# Nanobody replacements against V-type ATP synthase subunit F

The starting design was a 125-residue nanobody (VHH) that sat against subunit F of a bacterial V-type ATP synthase, mainly through its CDR3 loop. All structures and outcomes described here were computed, and none was tested by experiment.

Target sequence: MKIAIIGEKDAILGFSALGIETYPVTDAKEAGERLKNLTQNRDYATIYLTESLSSQIKELITELSDFSNIVVIPGRGESLGLARERLKKISEKALGTDVLSNEE

Starting design: QVQLVESGGGSVQAGGSLRLSCAASGRISDLKEVAWFRQAPGKERENVAVIRIRKGSTYYAESVKGRFTISRDNAKNTVYLQMNSLKPEDTAVYYCAATRFDYVFPDREEYYDYWGQGTQVTVSS

In silico complex, binder last:
């Protein structure tokens, strides 16, 4: 199964080197449309969405979370860098898992 | 709208145990993560444990790992924190918090929309 990330171009293109499909979007409407399309395609173990876009489509995320594993990721700054390192470790270890470093 | 009520706090000697409960009212079916935070006098509030409601996966702060266990009872809309081998440095007000979203870093207090009023835990040496 695959991993996707939806977000602002500058925030997410660095994830493509990790084997994560990147879907740059320009606004919340486009993010919602992409999220709907990806959730209909059951090939994704996890769909990541940047924090700023997620805050604008909370009701849609709630509706689609029954069908897909949707996880909010930081979209900028040091937190984005930490998130990138976390997903690098996840992709090297197990594909598509949404894991705290200490999770059992 | 969800309200959270903590219970089970109190005083105990070092080495003892307590079990905290966080009972949710309202629409608990929308909650994705429930966490315990604590604030000791003169310190910033810190995450203690998180449970992802759907998956059941758990996270623990390093300072409590192996001693505390977070768990849920879906039928009762309740999350528990079992605290064993308590130490004086565990003395704090413990808060239950919840969010309707899954986060990569769920230990950040700014992600939690619903908070209880807190319950005092005091561990004497």
């Amino acid at each position: 199964m695959k991993i996707a990330i939806i977000g602002e171009k500058d925030a997410i293109l660095g994830f493509s080197a990790l084997g994560i499909e990147t879907y740059p979007v320009t606004d919340a409407k486009e993010a919602g449309e992409r999220l709907k399309n990806l959730t209909q395609n059951r090939d994704y173990a996890t769909i990541y969405l940047t924090e700023s876009l997620s805050s604008q489509i909370k009701e849609l995320i709630t509706e689609l979370s029954d069908f897909s594993n949707i996880v909010v990721i930081p979209g900028r700054g040091e937190s984005l860098g930490l998130a990138r390192e976390r997903l690098k470790k996840i992709s090297e270890k197990a594909l598509g898992t949404d894991v705290l470093s200490n999770e059992e | 709208q969800v309200q959270l009520v903590e219970s089970g706090g109190g005083s105990v000697q070092a080495g003892g145990s307590l079990r905290l409960s966080c009972a949710a009212s309202g629409r608990i079916s929308d909650l994705k993560e429930v966490a315990w935070f604590r604030q000791a006098p003169g310190k910033e509030r810190e995450n203690v444990a998180v449970i992802r409601i759907r998956k059941g996966s758990t996270y623990y702060a390093e300072s409590v790992k192996g001693r505390f266990t977070i768990s849920r009872d879906n039928a009762k809309n309740t999350v528990y924190l079992q605290m064993n081998s308590l130490k004086p440095e565990d003395t704090a007000v413990y808060y239950c918090a919840a969010t309707r979203f899954d986060y990569v870093f769920p230990d950040r207090e700014e992600y939690y929309d619903y908070w209880g009023q807190g319950t005092q835990v005091t561990v004497s040496s």

Residues are numbered sequentially along each chain, not by an antibody scheme. Binder Asp102 and Val104 formed backbone hydrogen bonds with Val72, in a target strand. Asp102 also lay against target Val71, Tyr103 against Val72, and Val104 against Tyr48 and Ile73. On either side, binder Phe101 met the helical target residues Lys58 and Ile61, while Phe105 rested on Pro74, Leu82, Ala83 and Arg86. Binder Tyr111 touched target Glu51, and Arg108 hydrogen-bonded to Ser79. From CDR2, Arg54 hydrogen-bonded to the backbone of target Ser65 and touched Asp66.

Each mutant was compared with the parent sequence, meaning the best design up to that point.

## 1. R54S + V104R

With R54S + V104R in place, the binder was predicted to bind much worse. It had no reliable modelled position on the target. Serine probably could not reach target Ser65 and Asp66, and arginine brought a charge to the hydrophobic site at Tyr48 and Ile73. Either could have been responsible.

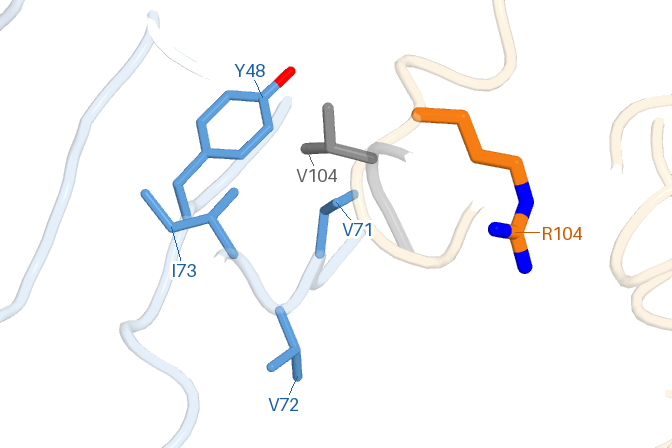
V104R near target Tyr48, Val72 and Ile73, with the old side chain gray, the new one orange and target residues blue. Here and below, any dashes link polar atoms that lie close in one sampled model; the description keeps to bonds found in a majority of the models.

## 2. F101W + V104A

As for F101W + V104A, predicted binding ended up far weaker. No dependable complex emerged. Tryptophan may have crowded target Lys58 and Ile61, while alanine offered less surface to Tyr48 and Ile73.

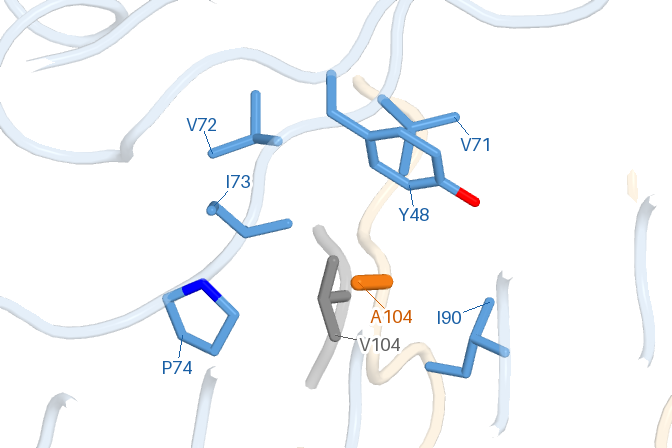
V104A beside target Tyr48, Val72 and Ile73.

## 3. Y103N + Y111L

When Y103N + Y111L was introduced, predicted binding was greatly weakened. The binder's placement became uncertain. Both replacements removed aromatic rings, one from target Val72 and one from Glu51, and their effects could not be separated.

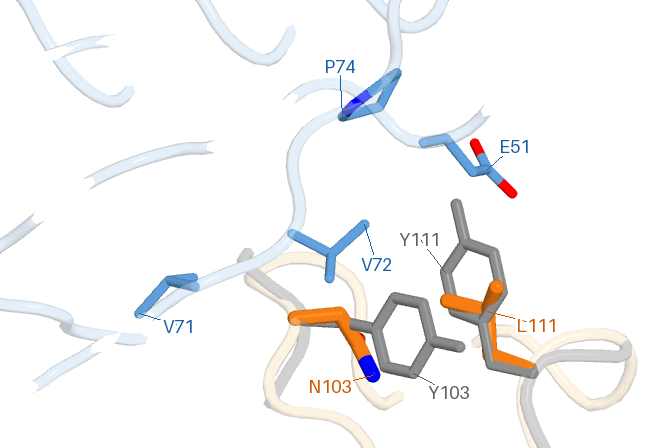
Y103N + Y111L laid onto the parent's pose, with target Glu51 and Val72.

## 4. F105P

The replacement F105P brought a steep decline in predicted binding. No convincing pose remained. Proline could hardly cover target Pro74, Leu82, Ala83 and Arg86 as the phenyl ring had, and it may also have distorted the loop.

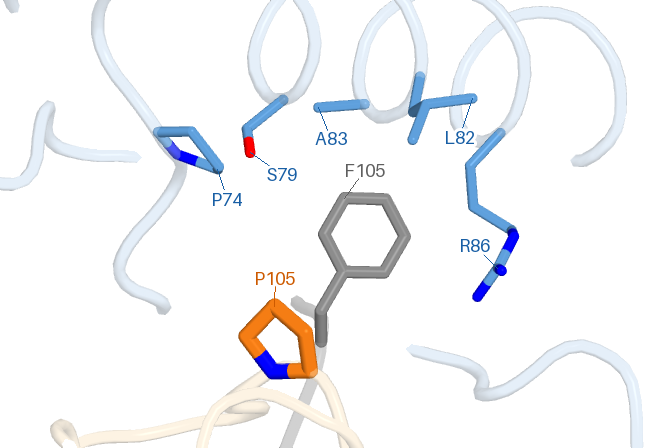
F105P laid onto the parent's pose, with target Pro74, Leu82, Ala83 and Arg86.

## 5. Y111H

Y111H was predicted to enhance affinity greatly. Tyrosine had simply rested against target Glu51, whereas histidine hydrogen-bonded to it. A compact ring with a well-placed donor apparently suited this carboxylate. The mutant became the parent sequence.

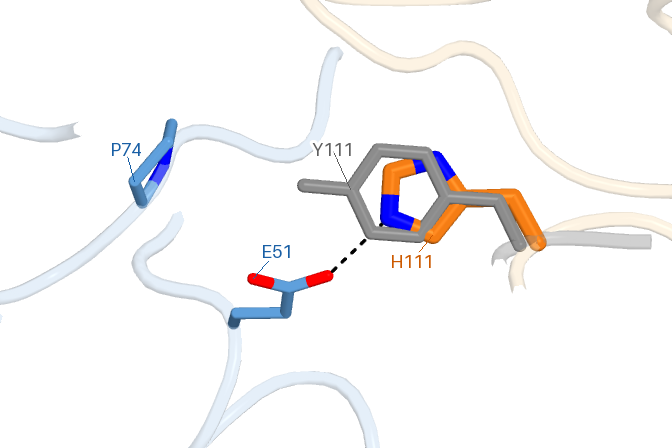
Y111H beside target Glu51 and Pro74.

## 6. R100L + V104W

With R100L + V104W, the modelled binder bound much worse. Leucine lost the hydrogen bond that Arg100 made to target Thr62 in the parent. Tryptophan kept the contacts of Val104 and also reached target Ala83, Arg86 and Leu87. Binder Phe105 left Arg86 and touched Ser79, and binder Asp113 gained a salt bridge to Lys58. The added contacts did not rescue the pair, but tryptophan was not necessarily at fault.

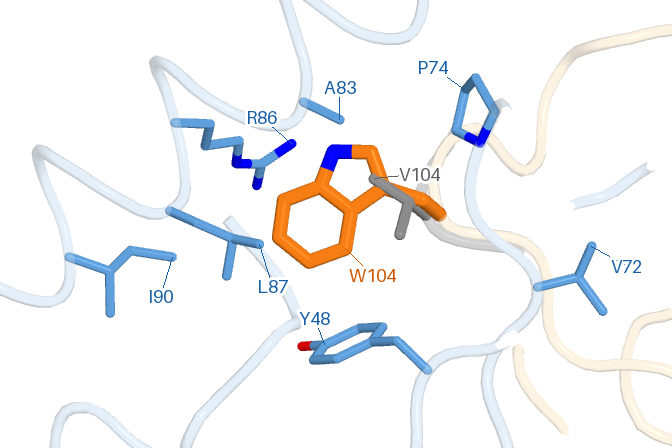
V104W among target Tyr48, Ala83, Arg86 and Leu87.

## 7. R100Q

As for R100Q, the binder ended up far weaker in the prediction. Glutamine only grazed target Lys58 and Thr62, losing the hydrogen bond, although binder Asp30 now touched Thr62. Arginine's reach or charge seemed to matter, so its loss might also have accounted for mutant 6.

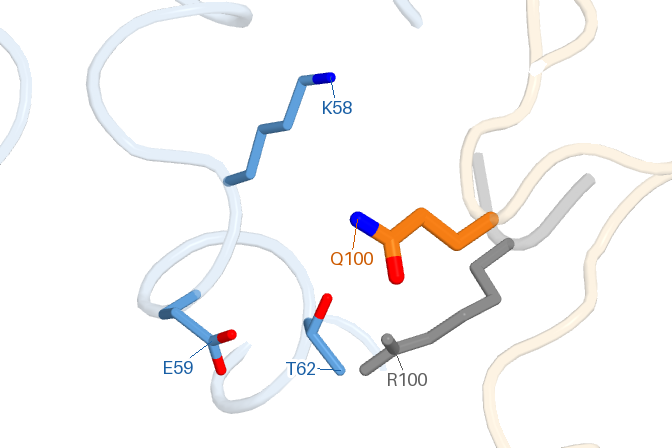
R100Q near target Lys58, Glu59 and Thr62.

## 8. D102P + H111N

Introducing D102P + H111N weakened predicted binding. Proline kept the backbone bond to target Val72 but lost Val71, and asparagine made no lasting contact in place of histidine's bond to Glu51. Binder Arg54 also lost a salt bridge to target Asp66, Val104 left Tyr48, and Arg108 released Ser79. New contacts, including a bridge from binder Lys32 to Asp66, evidently did not compensate.

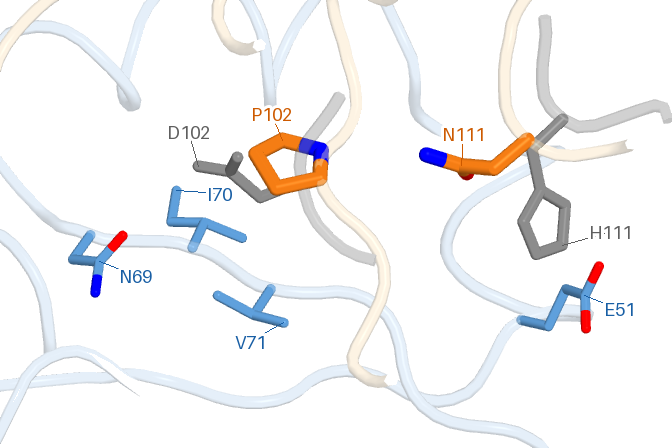
D102P + H111N with target Glu51, Ile70 and Val71.

## 9. S57T + Y103I

The change S57T + Y103I led to a large predicted decline. The binder could not be placed with confidence. Ser57 had only brushed target Asp98, so exchanging the ring over Val72 for a branched side chain was the likelier cause.

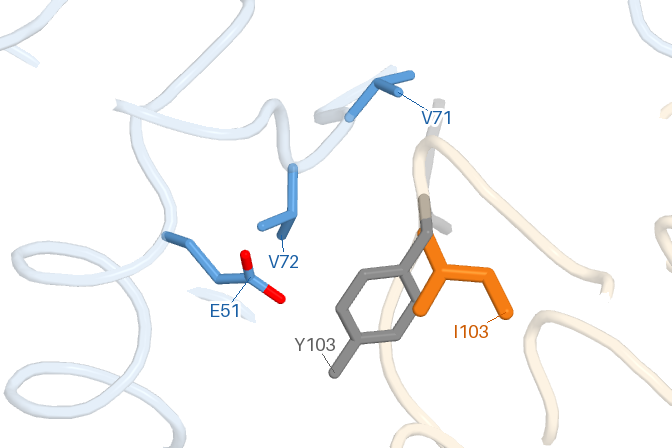
Y103I laid onto the parent's pose, with target Glu51, Val71 and Val72.

## 10. R52N + R108L

R52N + R108L strongly reduced computed affinity. Binder Arg52 had made marginal contact with target Leu100, and Arg108 had hydrogen-bonded to Ser79. Neither new residue held a stable contact, and the binder shifted. Losing these long, charged side chains may have loosened the edges of the interface.

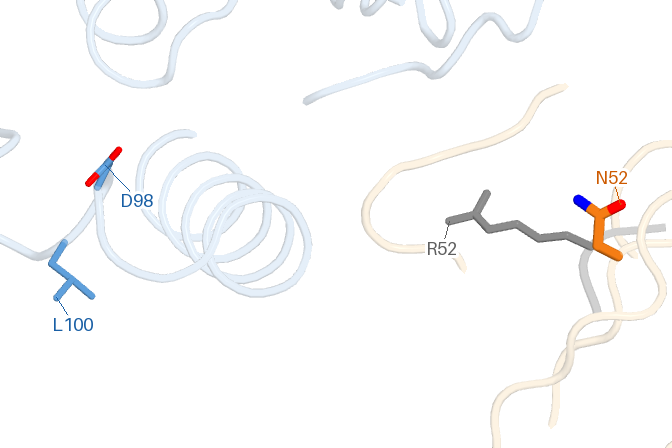
R52N near target Asp98 and Leu100.

## 11. R52T + F101Y

With R52T + F101Y in place, the binder was expected to bind far worse. It moved, and neither new residue stayed in touch with the target. Tyrosine's hydroxyl may have fitted poorly at target Lys58 and Ile61, but the loss of binder Arg52 was another possible cause.

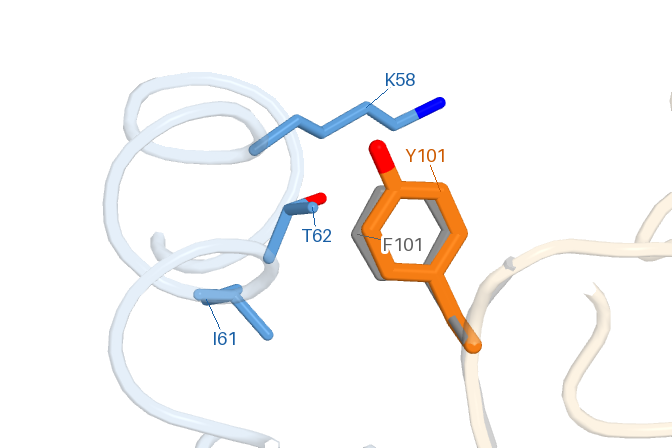
F101Y beside target Lys58, Ile61 and Thr62.

## 12. K32F + Y103R

As for K32F + Y103R, modelled binding ended up much worse. No trustworthy pose was found. Binder Lys32 had scarcely met target Ser65, which cast more suspicion on the charged arginine replacing the ring over Val72.

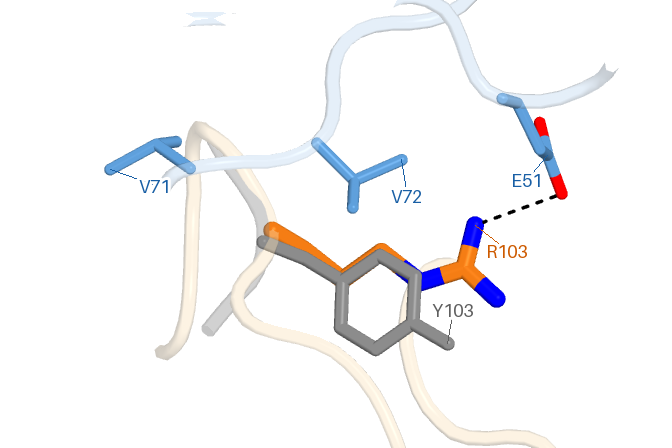
Y103R near target Glu51, Val71 and Val72.

## 13. V104M + E110K

When V104M + E110K was introduced, predicted binding improved. Methionine kept the contacts with target Tyr48 and Ile73 and the backbone bond to Val72. It also reached Ala83, Arg86 and Leu87, and its backbone hydrogen-bonded to Arg86. A long, flexible, nonpolar chain plausibly filled this site better than valine.

Binder Glu110 had made no lasting contact, whereas lysine lightly touched target Glu51, bringing a complementary charge near it. Neither replacement was tested alone, and both entered the parent sequence.

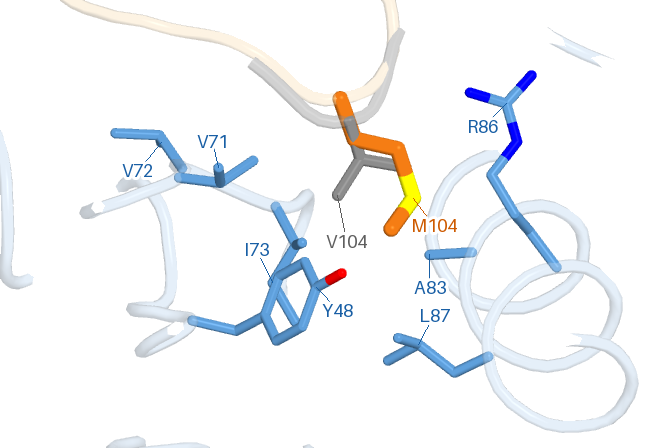
V104M among target Tyr48, Ile73, Ala83, Arg86 and Leu87.

## 14. R52Y + F101E

The outcome of R52Y + F101E was a sharp fall in predicted binding. Tyrosine lost the salt bridge that Arg52 made to target Glu103 in this parent. Glutamate still touched target Lys58 but left Ile61, suggesting that opposite charge was no substitute for nonpolar contact. The binder shifted, also losing its links to target Asp66, Val71 and Ser79.

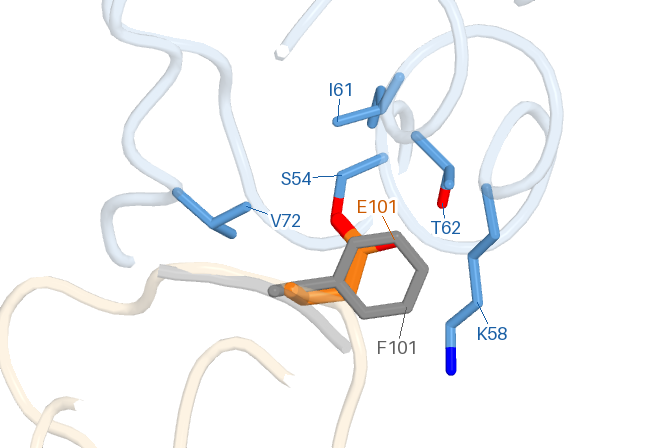
F101E beside target Lys58, Ile61 and Thr62.

## 15. K55S + F101L

K55S + F101L raised computed affinity. Leucine retained the contacts with target Lys58 and Ile61, while serine gave up a faint contact with Asn69. Binder Arg100 settled against target Thr62, but Arg54 lost its bridge to Asp66 and Asp102 left Val71. These contacts did not clearly explain the gain, although the smaller leucine may have fitted more easily. Both replacements were carried forward.

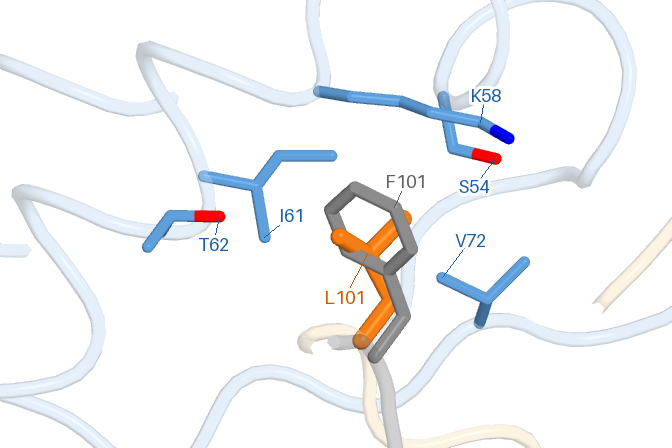
F101L beside target Lys58, Ile61 and Val72.

## 16. L101D + Y103R

With L101D + Y103R, the binder was predicted to bind much worse. Its position could no longer be resolved. Both replacements put charges against hydrophobic target residues, aspartate at Ile61 and arginine at Val72, probably making these surfaces costly to bury.

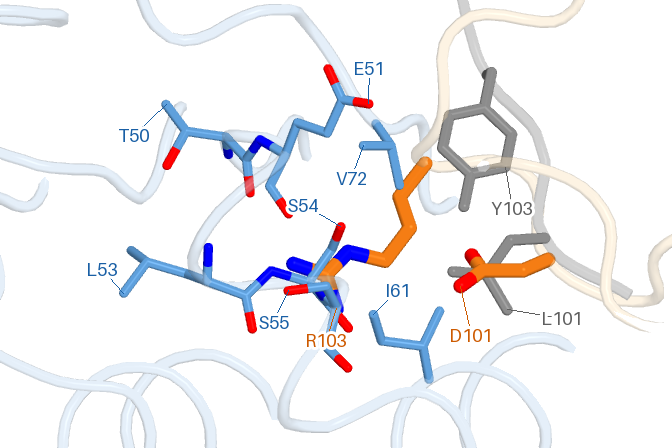
L101D + Y103R laid onto the parent's pose, with target Glu51, Ile61 and Val72.

## 17. Y103W + R108T

As for Y103W + R108T, predicted binding ended up weaker. Tryptophan stayed on target Val72 and also touched Glu51, and binder Asp102 regained Val71. Threonine lost what had become only a slight contact between Arg108 and target Ser79. The decline was milder than in the earlier mutants at position 103, perhaps because a ring remained.

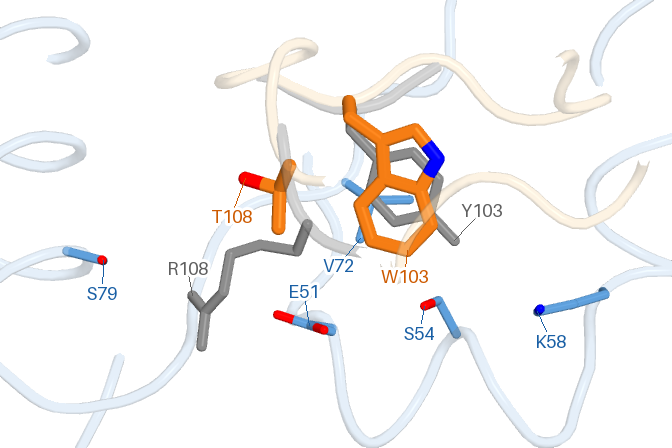
Y103W + R108T with target Glu51, Val72 and Ser79.

## 18. Y103L

When Y103L was introduced, predicted binding was greatly weakened. Leucine still touched target Val72, binder Leu101 joined it there, and Asp102 regained Val71. Binder Arg52 even moved away from the like charge of target Arg86. The contacts therefore did not explain the decline, which suggested that tyrosine offered more than hydrophobicity, perhaps by bracing the loop.

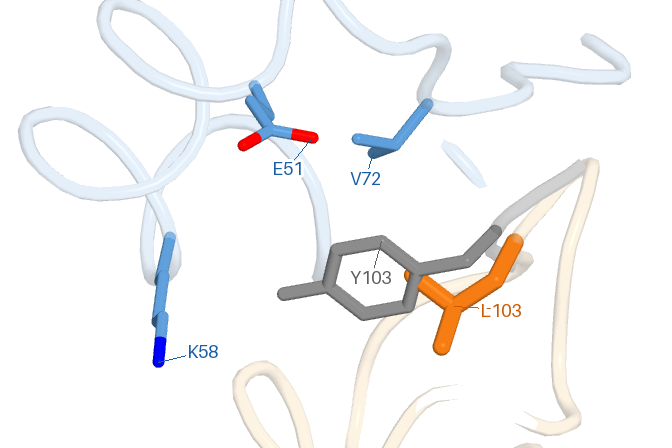
Y103L near target Glu51, Lys58 and Val72.

## 19. Y103D

The change Y103D produced a large decline in modelled binding. Aspartate still touched target Val72 but put a negative charge close to Glu51. The binder shifted, His111 lost its hydrogen bond to Glu51, and Arg100 left target Thr62, although binder Arg108 gained a salt bridge to Glu51. Repulsion probably added to the cost of losing the ring.

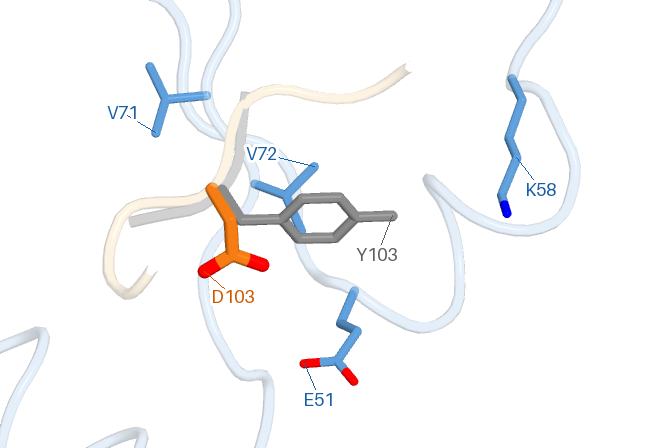
Y103D near target Glu51, Lys58 and Val72.

## The best design

Mutant 15 was the best overall, carrying K55S + F101L + V104M + E110K + Y111H. It was predicted to bind far better than the starting design, with a confidently modelled interface.

Final sequence: QVQLVESGGGSVQAGGSLRLSCAASGRISDLKEVAWFRQAPGKERENVAVIRIRSGSTYYAESVKGRFTISRDNAKNTVYLQMNSLKPEDTAVYYCAATRLDYMFPDREKHYDYWGQGTQVTVSS

In this complex, binder Lys110 formed a salt bridge with target Glu51 alongside the hydrogen bond from His111, and Asp113 bridged to target Lys58. Binder Arg52 remained close to the like charge of target Arg86.

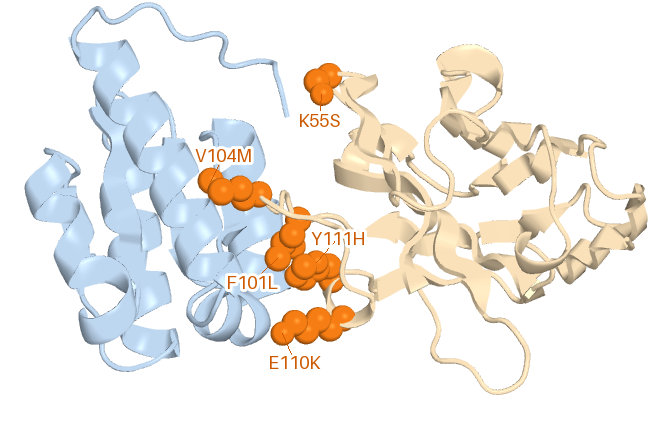
The whole final complex, with the target pale blue, the binder pale orange and side chains that differ from the start as orange spheres.

## What the predictions favored

The predictions favored a CDR3 that paired with target Val72 through the backbone of binder residues 102 and 104, flanked by hydrophobic side chains. At binder position 101, leucine or phenylalanine suited target Lys58 and Ile61. Position 103 preferred tyrosine over target Val72, and every mutant replacing it fared worse. Methionine at 104 spanned target Tyr48, Ile73, Ala83, Arg86 and Leu87, while phenylalanine at 105 covered Pro74 and the neighbouring helix.

Around that core, the predictions favored histidine at binder position 111, the only replacement that helped when tested alone, with lysine at 110 also facing target Glu51. They favored keeping Arg100 beside target Thr62.

They argued against proline at 105, glutamine at 100, and leucine or aspartate at 103. Less certainly, because the evidence came from paired replacements, they disfavored charges at 101 or 104, larger rings at 101, alanine at 104, and removal of Arg52 or Arg108. Extra contacts alone were not a dependable sign of better predicted binding.